# Mutating a minibinder against a Caldivirga GCN5-related N-acetyltransferase

Target sequence: MVKVRKAEEKDLENVVELVVRLKRLNSEFDPLLKVRDDVYVQVKNWISGYLNNKGKLLLVAESDDGRVIGALVSEVRERLFYEPRMEGVIMDFYIMPEFRRRGIGKMMMDEAIRMLREMGAHVISAEFPAQNQISVAFYRKYGFRPMTNVYVKET

Starting binder: NKEKMLEELEDKARFLFKIFAELFSKNVEIRFNLYLIIKVEIYYQLEKFLKKKGIFSPDIEKELKEIVDEFIKEEYEKYQKKVENQ

Predicted structure:
Amino acid sequence: MVKVRKAEEKDLENVVELVVRLKRLNSEFDPLLKVRDDVYVQVKNWISGYLNNKGKLLLVAESDDGRVIGALVSEVRERLFYEPRMEGVIMDFYIMPEFRRRGIGKMMMDEAIRMLREMGAHVISAEFPAQNQISVAFYRKYGFRPMTNVYVKET
Amino acid sequence: NKEKMLEELEDKARFLFKIFAELFSKNVEIRFNLYLIIKVEIYYQLEKFLKKKGIFSPDIEKELKEIVDEFIKEEYEKYQKKVENQ
């Protein structure tokens, strides 16, 4: 039975590894998502700021044997120009491939939405590579729709 | 042992393709995304194994990745044919 919970200090290295694996997967969707050589250090520094921060939410999925097999990185942001004022943003969401199709994605998403709402978010958004059609299908299934687009041109 | 490591990676790739078999849809882009997920996972396992063995040669890593790439591509083509024949 998989357990979804807030990350703790003991989970830090495992979460960083999962997030780095996601960043490396993202590199396959666009050449401008190529990871830095020091991506592990950069992710570790970034994720360390998520523990014990009221505006940030870091969830893990823990398997029966105590392994961290999924991570969800999110935070609440103020929308300065729009209503509703507070937005919960899911920036990274990764589950080890061999653990997919067991409803874990739904479990983590449901918990993230509940907790982000408790933190004041009345709109939830998700960020992922535009070419990732699996993510498009997943989020559409949960009632997400595109709101804004970010287009890129290399100079 | 290089041969045993490659067998384990090949077994892992087959396992991941089986897990995703029901997700192998008629949507070509989703099938390609599944291939990318499997490829990245197998690369991670290879890099982890080489680190554990203390192997830090870029030439060896490149050679092994090419062998793994060919196997993963072969498995992907098998699964694509299964979907197209249904």
């Amino acid at each position: 039975m998989v357990k979804v919970r807030k990350a703790e200090e003991k989970d830090l290295e495992n979460v960083v590894e999962l997030v780095v694996r996601l960043k490396r997967l993202n590199s396959e969707f666009d050449p401008l998502l190529k990871v830095r050589d020091d991506v592990y250090v950069q992710v570790k520094n970034w994720i360390s700021g998520y523990l014990n921060n009221k505006g940030k939410l870091l969830l893990v999925a823990e398997s029966d044997d105590g392994r961290v097999i999924g991570a969800l990185v999110s935070e609440v942001r103020e929308r300065l120009f729009y209503e509703p004022r507070m937005e919960g943003v899911i920036m990274d969401f990764y589950i080890m491939p061999e653990f997919r199709r067991r409803g874990i994605g739904k479990m983590m998403m449901d918990e993230a939405i509940r907790m982000l709402r408790e933190m004041g978010a009345h709109v939830i958004s998700a960020e992922f590579p535009a070419q990732n059609q699996i993510s498009v299908a997943f989020y559409r299934k949960y009632g997400f729709r595109p709101m804004t687009n970010v287009y890129v041109k290399e100079t | 042992n290089k041969e045993k490591m490659l067998e384990e990676l090949e077994d892992k790739a087959r396992f991941l393709f089986k897990i995703f078999a029901e997700l192998f849809s008629k949507n070509v882009e989703i099938r390609f995304n599944l291939y990318l997920i499997i490829k990245v996972e197998i690369y991670y396992q290879l890099e982890k194994f080489l680190k554990k063995k203390g192997i830090f040669s870029p030439d060896i890593e490149k050679e092994l990745k090419e062998i793994v790439d060919e196997f993963i591509k072969e498995e992907y083509e098998k699964y694509q044919k299964k979907v197209e024949n249904q």

All structures and outcomes here were computed from models of the binding interface rather than measured.

## Design 1: E to L at position 29

This mutation was predicted to diminish binding greatly. Binder E29, on helix 2, had rested against target Q133, and the mutant could not be placed reliably. A polar side chain may suit this glutamine neighbor better than leucine does.

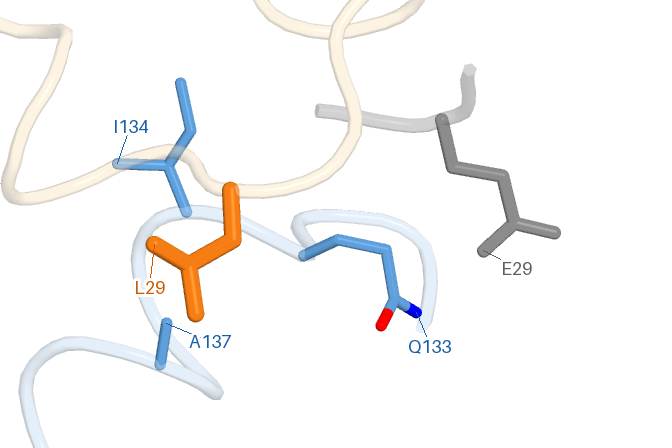
E to L at position 29, overlaid on the earlier pose near target Q133 and I134, with the old side chain gray, the new orange and target residues blue. Dashes in these pictures mark polar contacts in a single prediction; the text goes by what most predictions agree on, which may be fewer bonds.

## Design 2: F to I at position 15

Computed binding went down with isoleucine. Binder F15, on helix 1, had lain against target E98, but the mutant's placement was uncertain. Isoleucine branches close to the backbone and may have fitted this helical site poorly.

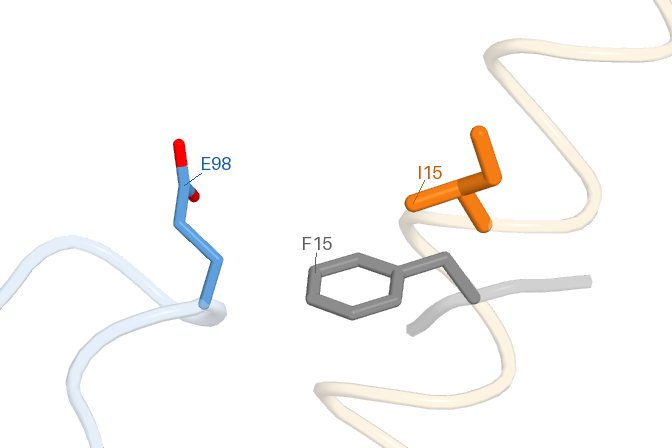
F to I at position 15, overlaid on the earlier pose beside target E98.

## Design 3: E to K at position 22, V to S at 40

Predicted binding was weaker for this pair, and no dependable binding geometry emerged. Binder E22 had formed a salt bridge with target R101, which lysine could repel, while binder V40 had touched target L25 and E28. The two effects could not be separated, and the starting binder remained the working design.

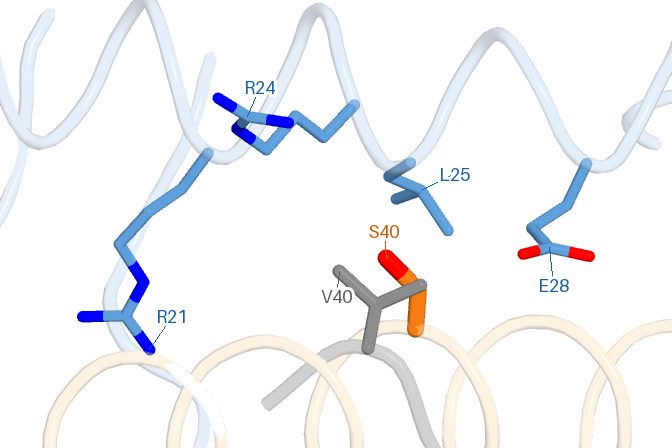
V to S at position 40, near target R24, L25 and E28.

## Design 4: I to V at position 37, V to S at 40, E to D at 41

Together, these mutations were computed to be favorable, and all entered the working design. Each shortened or shrank a side chain on helix 2. Binder V37 still met target L25 and P97, and S40 kept L25 but released E28. Binder D41 preserved the salt bridge to target R21, and binder E47 gained one to R24. Smaller residues may have let the helix settle better, though none could be credited alone.

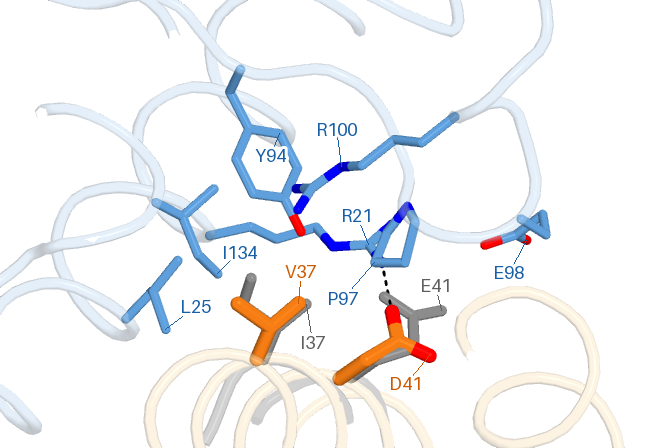
E to D at position 41 and I to V at 37, near target R21, L25 and P97.

## Design 5: N to T at position 33, K to H at 39

The pair was far inferior by the score and left the binder's position unresolved. Binder N33 had nestled against target F29 and I134 and hydrogen-bonded to the Q133 backbone, which the shorter threonine might not reach. Binder K39 had formed a salt bridge with target E28, for which a mostly neutral histidine would be a poor partner.

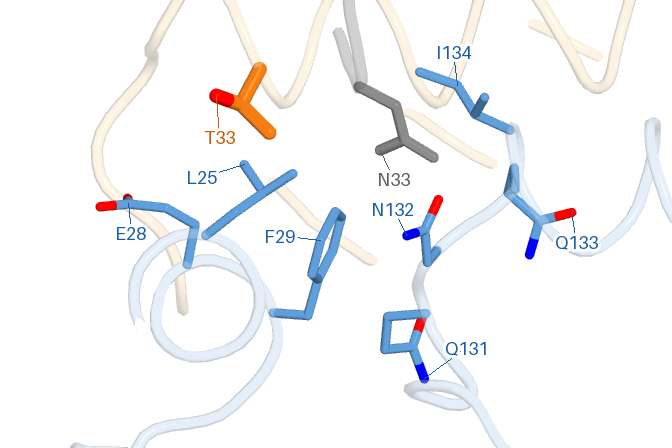
N to T at position 33, near target F29, Q133 and I134.

## Design 6: N to I at position 33

Predicted binding was much weaker with this single mutation, again without a trustworthy complex. Isoleucine's side chain cannot hydrogen-bond to the backbone of target Q133. As with threonine, the result suggested that the site needed both the reach and the polar amide of asparagine.

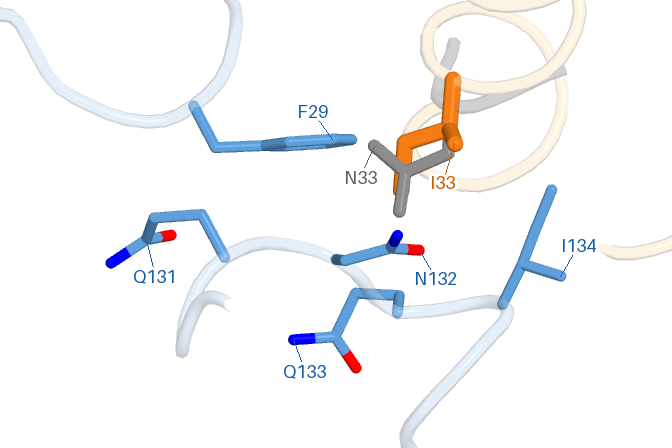
N to I at position 33, near target F29, Q133 and I134.

## Design 7: L to Q at position 36, D to R at 41

Computed binding fell sharply, and the docking became uncertain. Binder L36 had covered target E28 and F29, and glutamine offered less nonpolar surface. Arginine replaced binder D41, the acidic partner of target R21, with a like charge. Either mutation could have been responsible.

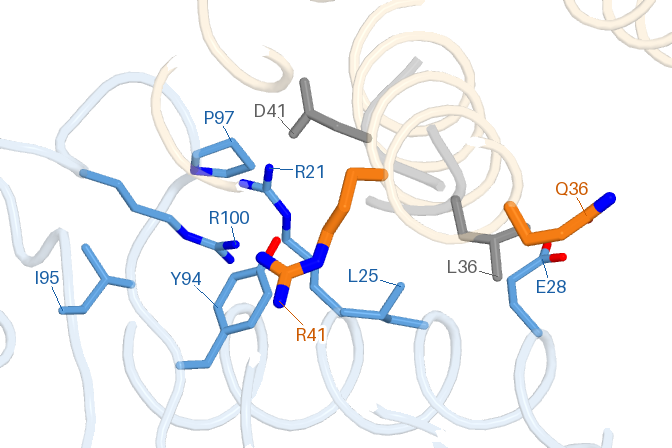
D to R at position 41 and L to Q at 36, overlaid on the earlier pose near target R21, L25 and E28.

## Design 8: I to L at position 60

Leucine was predicted to boost binding and joined the working design. Neither side chain at this helix 3 position made lasting contact with the target, so the contacts did not explain the gain.

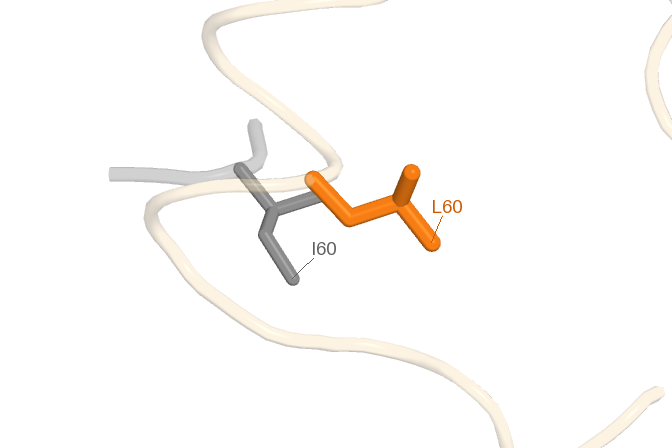
I to L at position 60, with no target residue close enough to draw.

## Design 9: Q to D at position 45

Computed binding went up, and the mutation was kept. Binder Q45 had only grazed target R21, whereas D45 formed a salt bridge with it. A second acid beside this arginine, alongside binder D41, plausibly drove the gain. Binder S40 also acquired a hydrogen bond to the target L25 backbone, while binder Y44 lost its hydrogen bond to target E17 and gained contact with V20 and R24.

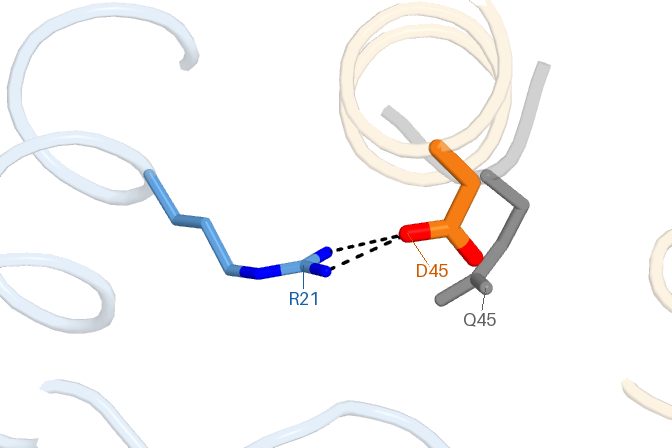
Q to D at position 45, beside target R21.

## Design 10: L to Y at position 34

Predicted binding was about the same, so leucine stayed. Tyrosine leaned on target I134 as leucine had, although binder I30 lost its contact there. The larger ring apparently added nothing useful.

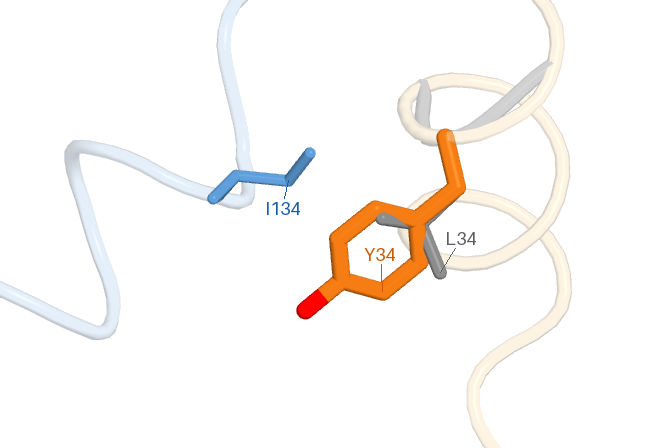
L to Y at position 34, beside target I134.

## Design 11: I to L at position 19, L to A at 34, S to F at 40

This combination was computed to be unfavorable. Binder L19 still touched target E98 and R101 but lacked the backbone hydrogen bond that I19 had made to R101. Binder A34 scarcely reached target I134. Binder F40 spread across target R24, L25 and E28, giving up serine's hydrogen bond. Binder L23, I30 and N33 also lost contacts, so the cost may have been shared among several sites.

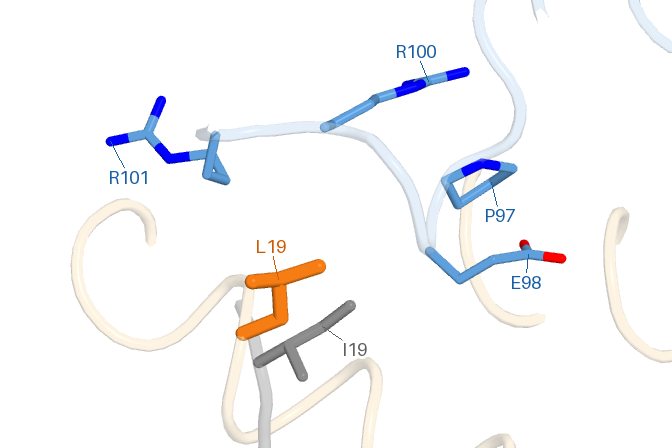
I to L at position 19, near target E98 and R101.

## Design 12: F to G at position 24, Y to F at 44

Predicted binding was stronger, and both mutations passed into the working design. Binder position 24, in a loop, had no persistent target contact before or after. Binder F44 covered target E17, V20, R21 and R24 just as tyrosine had, suggesting that the hydroxyl was dispensable. Meanwhile, binder F20 left target P97 and R100, and binder E22 lost its salt bridge to R101. These contacts offered no clear reason for the improvement.

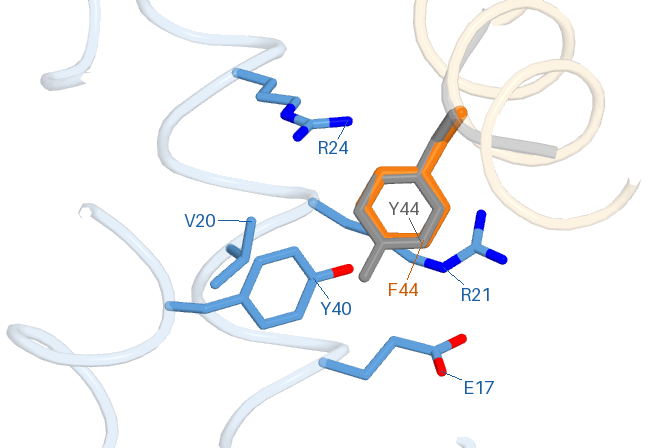
Y to F at position 44, near target E17, V20, R21 and R24.

## Design 13: K to E at position 82

This charge reversal left computed binding essentially unchanged and was not kept. On helix 3, neither residue engaged the target consistently.

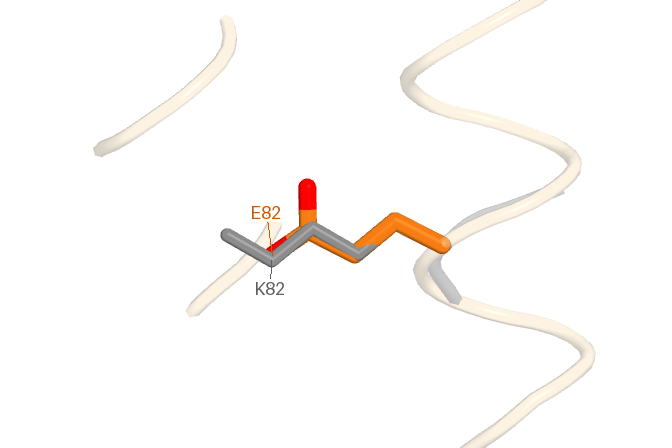
K to E at position 82, with no target residue close enough to draw.

## Design 14: D to E at position 41, F to Y at 44, K to E at 81

The trio was inferior by the score. Binder E41 retained the salt bridge to target R21 and added a hydrogen bond to Y94, while binder Y44 lost the contact with target V20. Position 81 stayed clear of the interface. The cause was not isolated, but an extra hydrogen bond did not guarantee a better design.

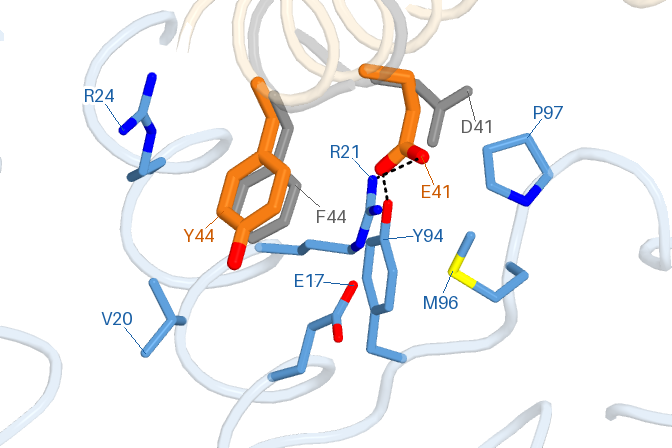
F to Y at position 44 and D to E at 41, near target V20, R21 and Y94.

## Design 15: L to M at position 16

Methionine was computed to be roughly neutral, and leucine was retained. Both lay against target P97 and E98, as might be expected of similarly sized nonpolar residues. Binder K12 and F15 regained contacts with target E98, without evident benefit.

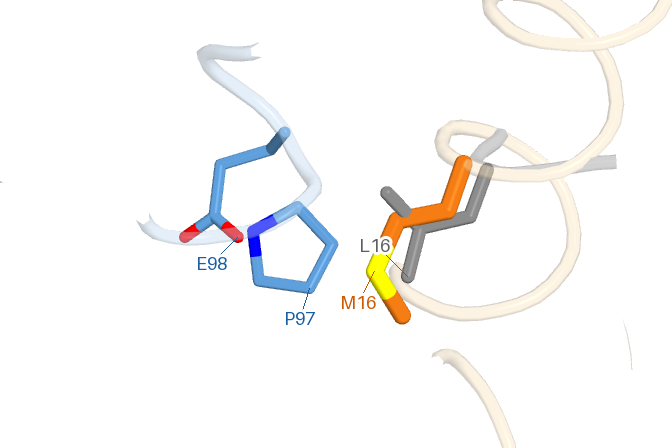
L to M at position 16, beside target P97 and E98.

## Design 16: L to Y at position 16, S to E at 40, E to W at 47

Computed binding dropped steeply for this set. Binder Y16 kept the contacts with target P97 and E98. Binder E40 lost serine's hydrogen bond to target L25 and brought a negative charge near target E28. Binder W47 touched target Y40 but sacrificed the salt bridge to R24. Both charge changes were plausible causes, though neither was tested alone.

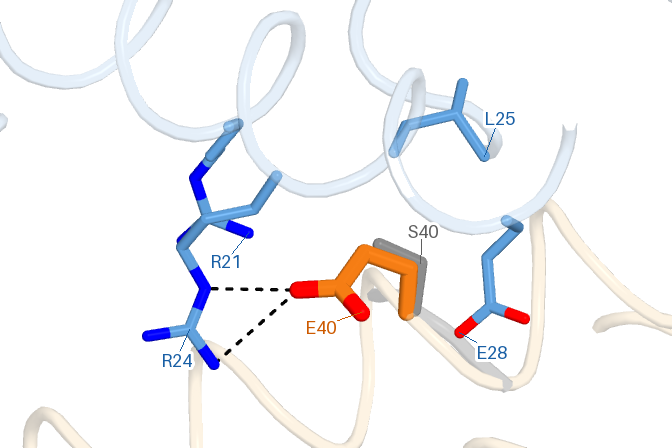
S to E at position 40, near target R24, L25 and E28.

## Design 17: F to M at position 15

Predicted binding hardly moved, so phenylalanine stayed. In the working design, binder F15 only brushed target E98, as did methionine. The earlier loss with isoleucine may therefore have reflected its branching, or the different background, more than a need for a ring.

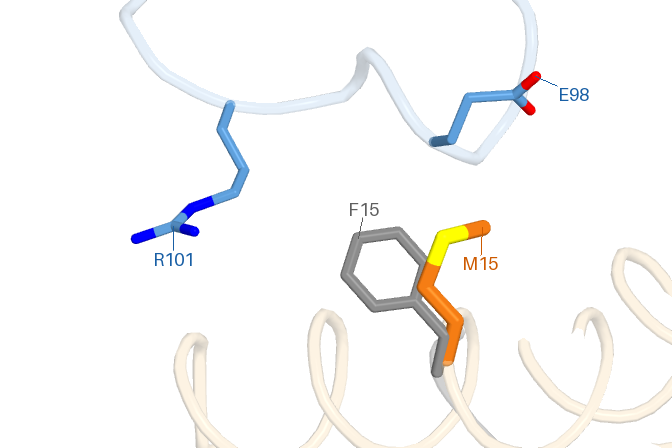
F to M at position 15, near target E98 and R101.

## Design 18: Y to F at position 79, E to A at 84

The score was nearly level with that of the working design, and neither mutation was adopted. Both helix 3 positions lacked sustained target contact before and after.

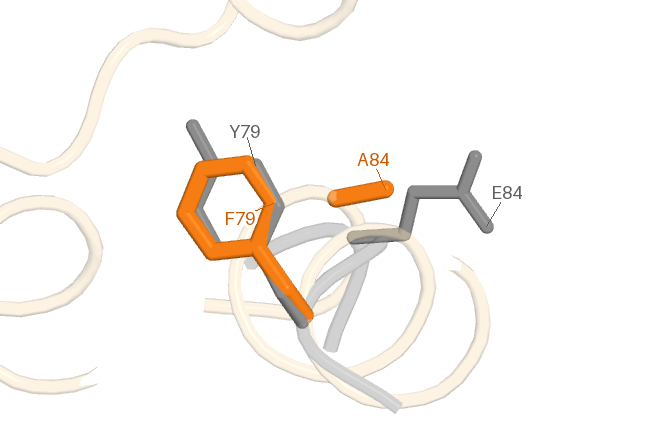
Y to F at position 79 and E to A at 84, with no target residue close enough to draw.

## The final design and what the predictions favor

Design 12 was the best overall, with a confidently modelled interface and far stronger predicted binding than the start. It carried G24, V37, S40, D41, F44, D45 and L60.

Final binder: NKEKMLEELEDKARFLFKIFAELGSKNVEIRFNLYLVIKSDIYFDLEKFLKKKGIFSPDLEKELKEIVDEFIKEEYEKYQKKVENQ

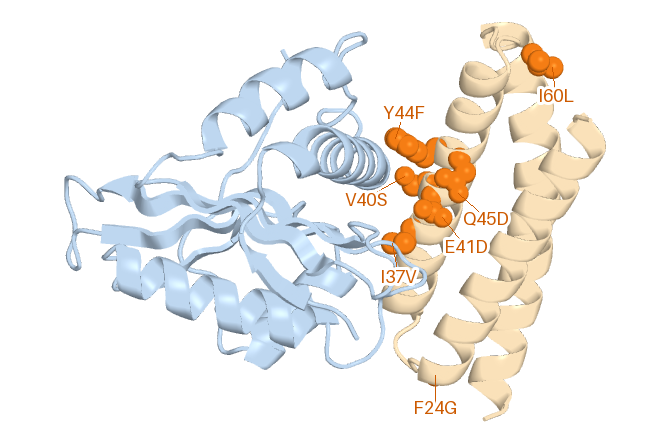
The final complex, with the target pale blue, the binder pale orange and side chains that differ from the start as orange spheres.

Binder helix 2 carried most of the interface. The predictions favored acids at binder positions 41 and 45 facing target R21, an acid at 47 facing R24, and lysine at 39 facing E28. They also favored keeping binder E29 beside target Q133, and N33 bonded to that residue's backbone.

Nonpolar contacts completed the preferred surface: binder L16 and V37 on target P97, L34 on I134, L36 on F29, and an aromatic ring at 44 across V20 and its charged neighbors. A small serine at binder position 40 fitted beside target L25. Several of these preferences rested on grouped mutations and remained tentative.

The clearest things to avoid, according to the predictions, were leucine at binder position 29, isoleucine at 33 and, less strongly, isoleucine at 15. Combined mutations also cautioned against a positive charge at 41, a bulky or acidic residue at 40, and removing the charges at 39 or 47.